Side-chain recognition between a minibinder and a YlbF family regulator

A tyrosine stands at the centre of a helical surface on the YlbF family regulator from Eubacteriales, its ring offering a platform for the nonpolar side chains of a 63-residue minibinder. All structures here are modelled, and every effect on binding is a prediction, not a measurement.

The target sequence is: MVEDTARRLAEELIKSEYAQKLIAAKKAYDEDLEAQNMVQEYIDMQNKFQNRLATEDVSEEEKDKFYNDINDLNNTIKARESSGGLYRSESDFNEYMQSVYGIISTAVQNAIVPDGGCSGSCSSCGGCH

The starting binder is: SIDEIVEAHMNSLYFKLTFGNLTEKQKEELKEEFKKLLEEAGDNPVLAIKEFYIYAAELAKRQ

Folding the sequences together gives this model.
């Protein structure tokens, strides 16, 4: 019963516009090697700079240049249709999932701890007195 | 599985671009905390996922 309902929920999530946009965006990103190269460059820049901070003295001017370069690349990746689409679709789908699970959590909590449980003037909770 | 959920979120483009400023040490701490939250959540991962992104955002602010 509950497991069947969970399967139906998963099917509806996969059929949702949010999931379909994510699937399409992932496909577009997988076909865009330049976008993938920029993302790898972004990761490599972050890792190299973090290693330098851990092992060397880095001037404030070098830090400022790095942050500007990394921000520029981040914005370029987000502006590109394939990678920007994937970024937004991932964000949108995660928010959608959180919303759906929030509805489930609220409904279950209300069923387990009914309004006016044992802490109020609840006629349905005869044992609380 | 928990490992699959963790990898899916931490390897996403969204995470890489939003929390790329986290150090490898911070990312490892975040990964372990996410695993703990998911283990405690059982069949309901929603709170664990919310806490993961809240904690990631707090770590990113400290940079």
């Amino acid at each position: 019963m509950v497991e069947d309902t969970a399967r139906r929920l998963a099917e509806e999530l996969i059929k949702s516009e949010y999931a379909q946009k994510l699937i399409a965006a992932k496909k577009a990103y997988d076909e865009d090697l330049e976008a993938q190269n920029m993302v790898q460059e972004y990761i490599d820049m972050q890792n190299k700079f973090q290693n330098r901070l851990a092992t060397e003295d880095v001037s404030e001017e070098e830090k400022d240049k790095f942050y500007n370069d990394i921000n520029d690349l981040n914005n370029t990746i987000k502006a590109r249709e394939s990678s920007g689409g994937l970024y937004r679709s991932e964000s949108d789908f995660n928010e959608y999932m959180q919303s759906v699970y929030g509805i489930i959590s609220t409904a279950v909590q209300n069923a387990i701890v009914p309004d006016g449980g044992c802490s109020g003037s609840c006629s349905s909770c005869g044992g609380c007195h | 599985s928990i490992d699959e959920i963790v990898e899916a979120h931490m390897n996403s483009l969204y995470f890489k671009l939003t929390f790329g400023n986290l150090t490898e040490k911070q990312k490892e701490e975040l990964k372990e905390e996410f695993k703990k939250l998911l283990e405690e959540a059982g069949d309901n991962p929603v709170l664990a996922i919310k806490e993961f992104y809240i904690y990631a955002a707090e770590l990113a602010k400290r940079q």

That tyrosine is the target's Tyr87, and Leu13, Tyr14 and Leu17 of the binder's second helix gather around it. The binder loop that follows runs past target Gln46 and Gln50, while the fourth helix meets target Gln98 and Tyr101. Each step makes one edit to the incumbent, the best design so far, and is judged against it.

The first step is V46K, in the binder's fourth helix, where the valine rests against target Gln98 and Tyr101. The edit is computed to be unfavorable, and valine stays. The lysine variant has no reliable bound pose, so its contacts cannot be read. A long, positively charged side chain may be a poor match for this patch.

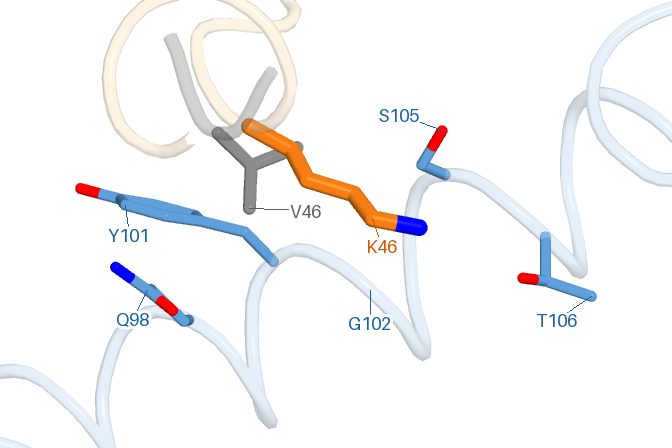
V46K beside target Gln98, Tyr101, Gly102, Ser105 and Thr106, with the old side chain in gray, the new one in orange and target residues in blue. The close-ups each come from a single predicted structure, whose polar contacts are dashed; a bond that most other predictions lack is treated as absent in the text.

Y53F removes the hydroxyl from a tyrosine of the same helix that only grazes target Asn94. The computed effect is unfavorable, and the edit is dropped. The binder can no longer be placed with confidence. Since the ring is preserved, the hydroxyl seems to matter more than the light contact suggests, perhaps as a polar partner for the asparagine.

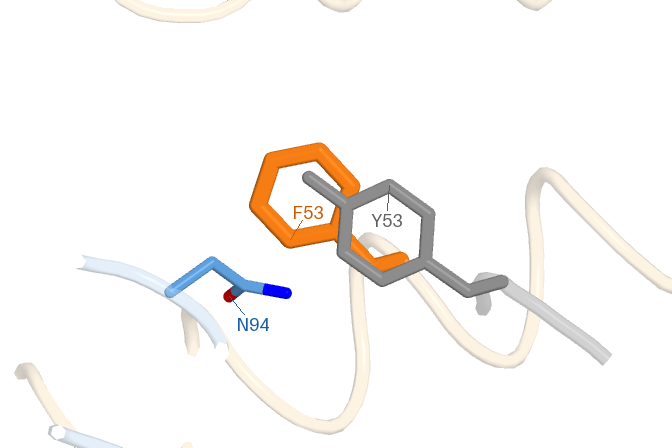
Y53F with target Asn94.

In the third helix, E24N replaces a glutamate that brushes target Asn47 and Gln50. This step is computed to be neutral, and the incumbent stands. Asn24 makes a backbone hydrogen bond with Gln50, but at the rim of an interface such a bond may do little more than replace one to water.

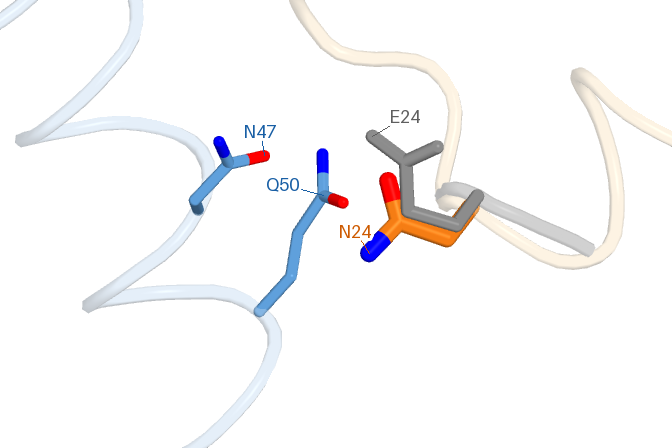
E24N near target Asn47 and Gln50.

E4A changes a glutamate in the first helix that has no lasting contact with the target. It is computed to be favorable, and the variant becomes the incumbent. Ala4 makes no steady contact either, and the backbone hydrogen bond between binder Gly20 and target Gln46 is lost. The contacts do not explain the gain, though alanine's preference for helices could help the binder's own fold.

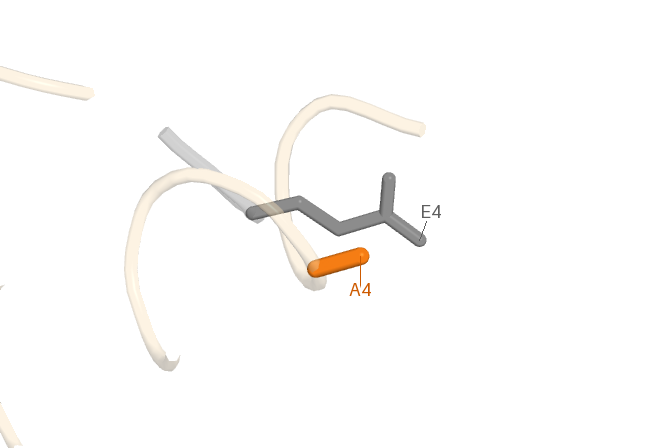
E4A, with no target residue close enough to be drawn.

P45T replaces a proline at the start of the fourth helix, likewise without a steady partner on the target. The computed result is favorable, so Thr45 joins Ala4 in the incumbent. The threonine gains no persistent contact. Any benefit is presumably indirect, perhaps because removing the proline ring lets the neighbouring backbone settle differently.

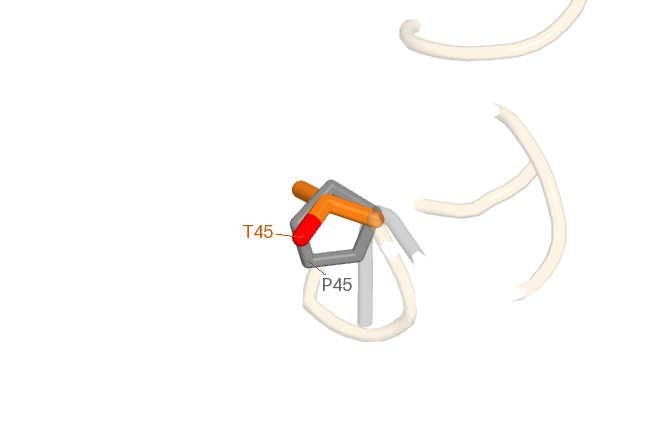
P45T, with no target residue within drawing range.

L13E alters a leucine of the second helix that nestles among target Val39, Ser83, Leu86 and Tyr87 and shares a backbone hydrogen bond with Glu90. The step is computed to be strongly unfavorable, and leucine is retained. No dependable pose emerges. A carboxylate here would have to shed water to enter a largely nonpolar pocket, next to the like charge of Glu90, which probably accounts for the penalty.

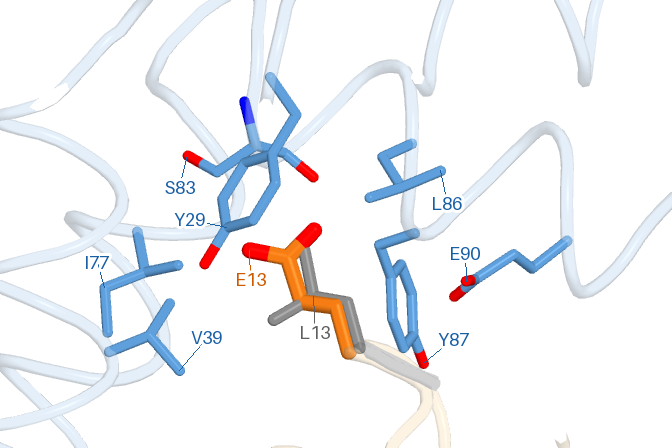
L13E among target Tyr29, Val39, Ile77, Ser83, Leu86, Tyr87 and Glu90.

G20H adds a side chain to the loop after the second helix, where the incumbent's glycine now has a backbone hydrogen bond with target Gln50. The computed effect is strongly unfavorable, and glycine stays. His20 lies against target Tyr42 and Gln46, with a hydrogen bond to the former and a backbone hydrogen bond to the latter. These contacts look useful and leave the loss unexplained. One possibility is that the loop needs a backbone shape that glycine adopts easily and histidine only with strain.

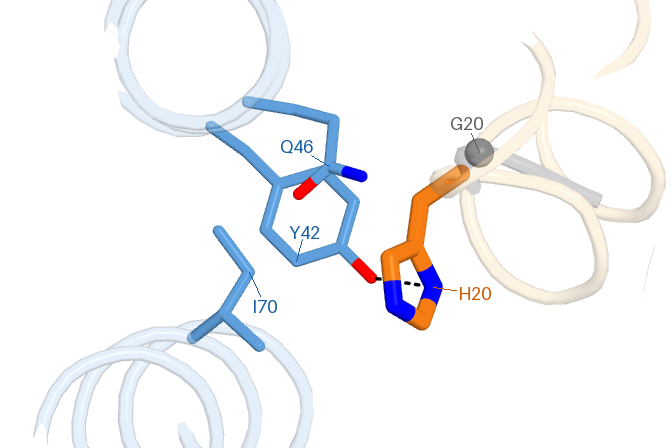
G20H with target Tyr42, Gln46 and Ile70.

L13V shortens the leucine held by target Val39, Ser83, Leu86 and Tyr87. This edit is computed to be about neutral and is not carried forward. Val13 keeps Leu86, Tyr87 and the backbone bond with Glu90, gives up Val39 and Ser83, and touches target Tyr29. Meanwhile binder Lys16 picks up Val39. The pocket appears to accept a smaller aliphatic group, with the new contacts offsetting those lost.

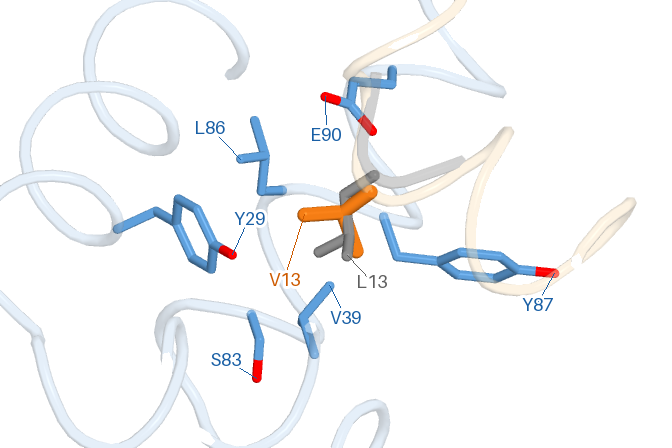
L13V among target Tyr29, Val39, Ser83, Leu86, Tyr87 and Glu90.

Y53L returns to the fourth-helix tyrosine, which in the present incumbent forms a hydrogen bond with target Asn94. The change is computed to be strongly unfavorable, so Tyr53 remains. The model finds no convincing placement for the variant. Neither leucine nor phenylalanine can supply that side-chain bond, and leucine also gives up the ring, which suggests that the position needs a polar tip on a long, rigid support.

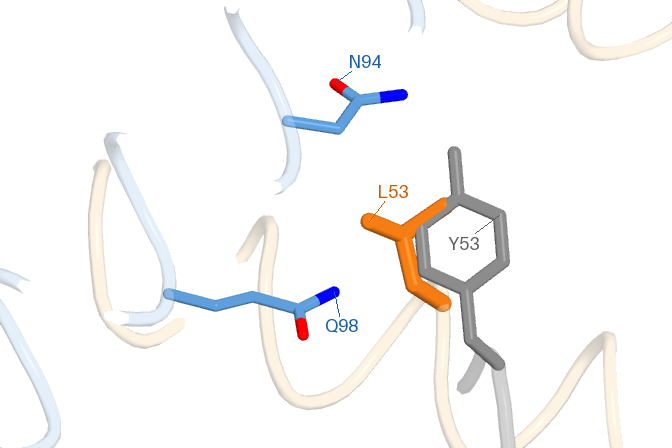
Y53L beside target Asn94 and Gln98.

L22R puts a charge on a loop residue whose link to the target is a backbone hydrogen bond with Gln50. Its computed effect is strongly unfavorable, and the incumbent is unchanged. The bound arrangement becomes uncertain. Arginine could in principle make the same backbone bond, so the leucine side chain may have another role, such as holding the loop against the binder's core.

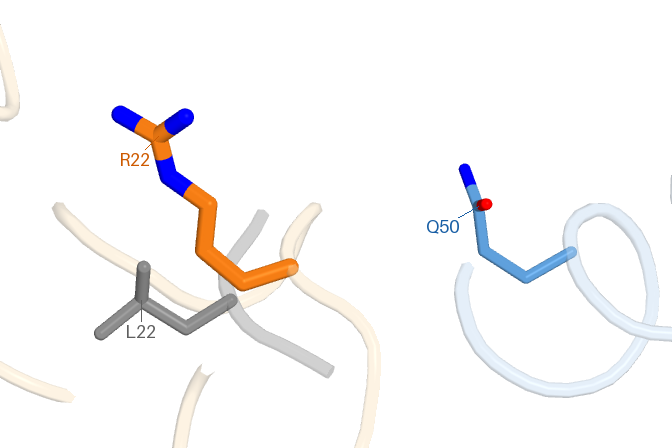
L22R near target Gln50.

L13F brings an aromatic ring to the pocket where leucine meets target Val39, Ser83, Leu86 and Tyr87. The step is computed to be strongly unfavorable and is discarded. Phe13 keeps all of the leucine's partners and adds target Tyr29, while binder Ile49 reaches target Gln98. However, binder Tyr14 loses its packing against target Glu90, binder Lys16 leaves target Ile43, and the backbone bond between binder Gly20 and target Gln50 disappears. The larger ring probably fits only by shifting its neighbours, so that a local gain is paid for across the interface.

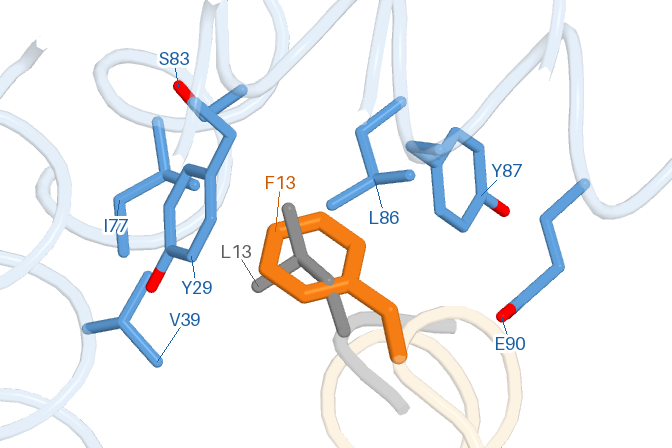
L13F among target Tyr29, Val39, Ile77, Ser83, Leu86, Tyr87 and Glu90.

L22Y places a ring at the loop leucine that is joined to target Gln50 by a backbone bond. This too is computed to be strongly unfavorable, and Leu22 is kept. There is no trustworthy pose to inspect. Arginine and tyrosine differ in chemistry, but both are larger and more polar than leucine, which is consistent with a loop that relies on a compact nonpolar residue.

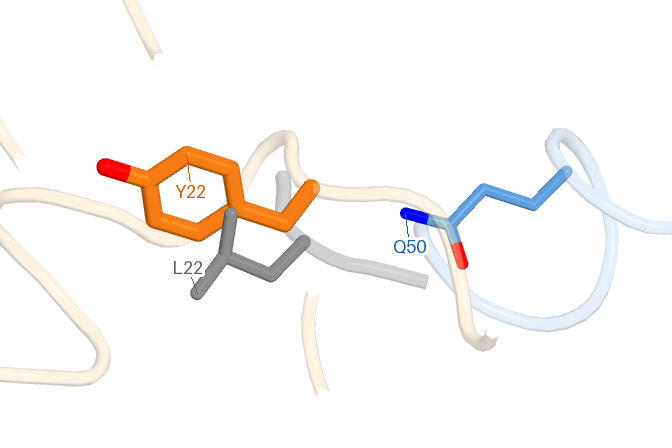
L22Y near target Gln50.

V46E introduces an acid where the incumbent's valine now touches target Met97, Gln98 and Tyr101 and has a backbone hydrogen bond with Gln98. The edit is computed to be favorable, and Glu46 enters the incumbent alongside Ala4 and Thr45. The glutamate still lies against Met97 and Tyr101 and keeps the backbone bond, while a side-chain hydrogen bond replaces the packing against Gln98. Binder Lys50 loses its contact with that glutamine. The likely advantage is that glutamate's methylene groups preserve nonpolar contact while its carboxylate accepts a bond from the amide, something the earlier lysine could not do.

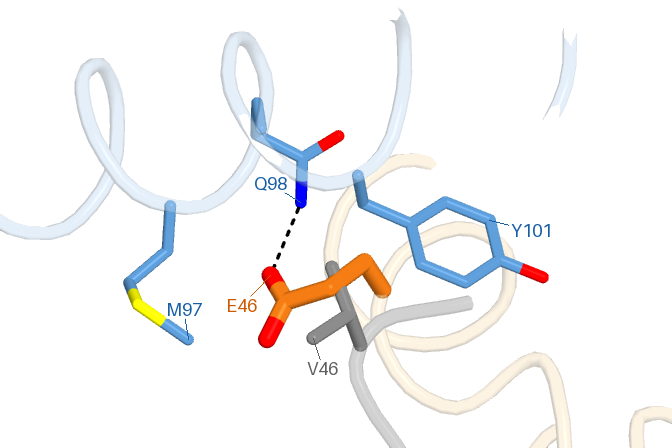
V46E with target Met97, Gln98 and Tyr101.

E46Y exchanges that glutamate, which rests on target Met97 and Tyr101 and bonds to Gln98, for an aromatic residue. The computed outcome is unfavorable, and glutamate holds its place. Tyr46 retains the contacts with Met97 and Tyr101 and the backbone bond, but lacks the side-chain hydrogen bond to Gln98. This supports the inference that a well-placed acceptor is worth more here than added bulk.

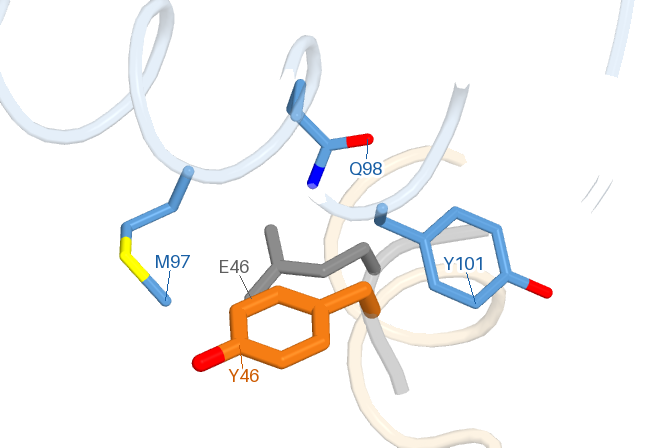
E46Y with target Met97, Gln98 and Tyr101.

K16T shortens a lysine of the second helix that leans on target Ile43. It is computed to be strongly unfavorable, and the lysine stays. No well-defined complex results. Threonine may be too short to cover the isoleucine as lysine's hydrocarbon stem does, and it also removes the charged tip and suits a helix less well.

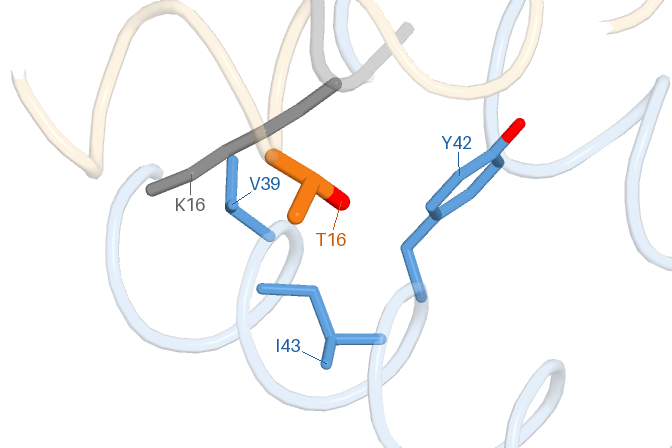
K16T beside target Val39, Tyr42 and Ile43.

S12D changes the loop serine just before the second helix, which makes only glancing contact with target Glu90. The step is computed to be strongly unfavorable and is set aside. With the variant's pose unresolved, the reason is tentative, but aspartate would bring a negative charge close to Glu90, the residue that shares backbone bonds with binder Leu13 and Tyr14.

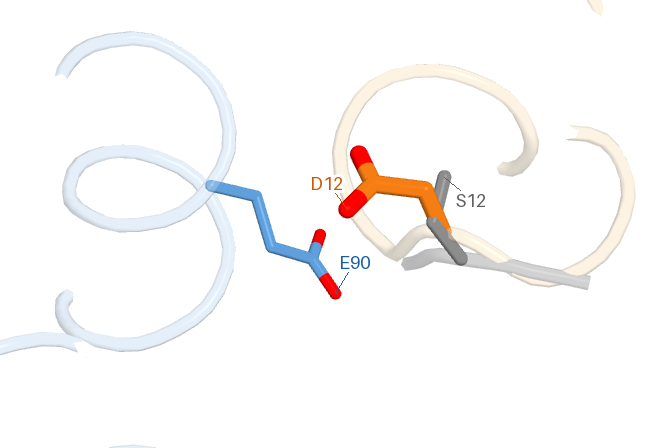
S12D laid onto the earlier design's pose, with target Glu90.

K16L offers a purely nonpolar side chain in place of the lysine lying against target Ile43. The computed effect is strongly unfavorable, and the incumbent stands. Again the binder cannot be positioned reliably. Leucine is both hydrophobic and at home in helices, so those qualities seem insufficient. Taken with the threonine result, this points to lysine's reach, its charge or both, although the contacts reveal no partner for the charge.

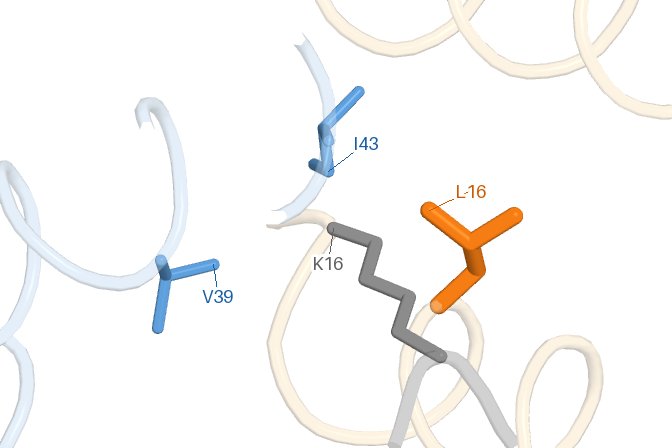
K16L beside target Val39 and Ile43.

The best design overall carries E4A/P45T/V46E. It is computed to be strongly favorable relative to the start, and its interface is predicted with confidence.

Its sequence is: SIDAIVEAHMNSLYFKLTFGNLTEKQKEELKEEFKKLLEEAGDNTELAIKEFYIYAAELAKRQ

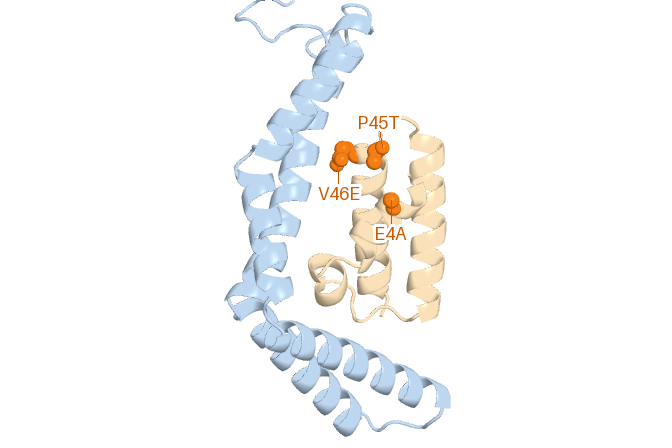
The whole final complex, with the target in pale blue, the binder in pale orange and the side chains changed by E4A/P45T/V46E as orange spheres.

The predictions favor a binder that lays a largely nonpolar helical face around target Tyr87. Binder position 13 needs a modest aliphatic side chain, leucine or valine, for the pocket beside target Leu86. Binder Tyr14 covers target Tyr87, Glu90 and Ser91, and binder Leu17 meets target Tyr42, Ile77, Lys78 and Tyr87, though alternatives to these residues are untested. Lysine is the preferred residue of those tried at binder position 16, against target Ile43.

On the fourth helix, the predictions favor specific polar partners: Tyr53 for target Asn94, and Glu46 for target Gln98, with its stem against Met97 and Tyr101. In the final model, the binder's unedited Asn44 also forms a hydrogen bond with target Tyr101. The binder's loop fares best with Gly20 and Leu22 intact, and Ala4 and Thr45 help without steady target contact. The changes to avoid in the binder are an acid at 12 or 13, an aromatic ring at 13, a shorter uncharged residue at 16, added bulk at 20 or 22, lysine or tyrosine at 46, and loss of the hydroxyl at 53.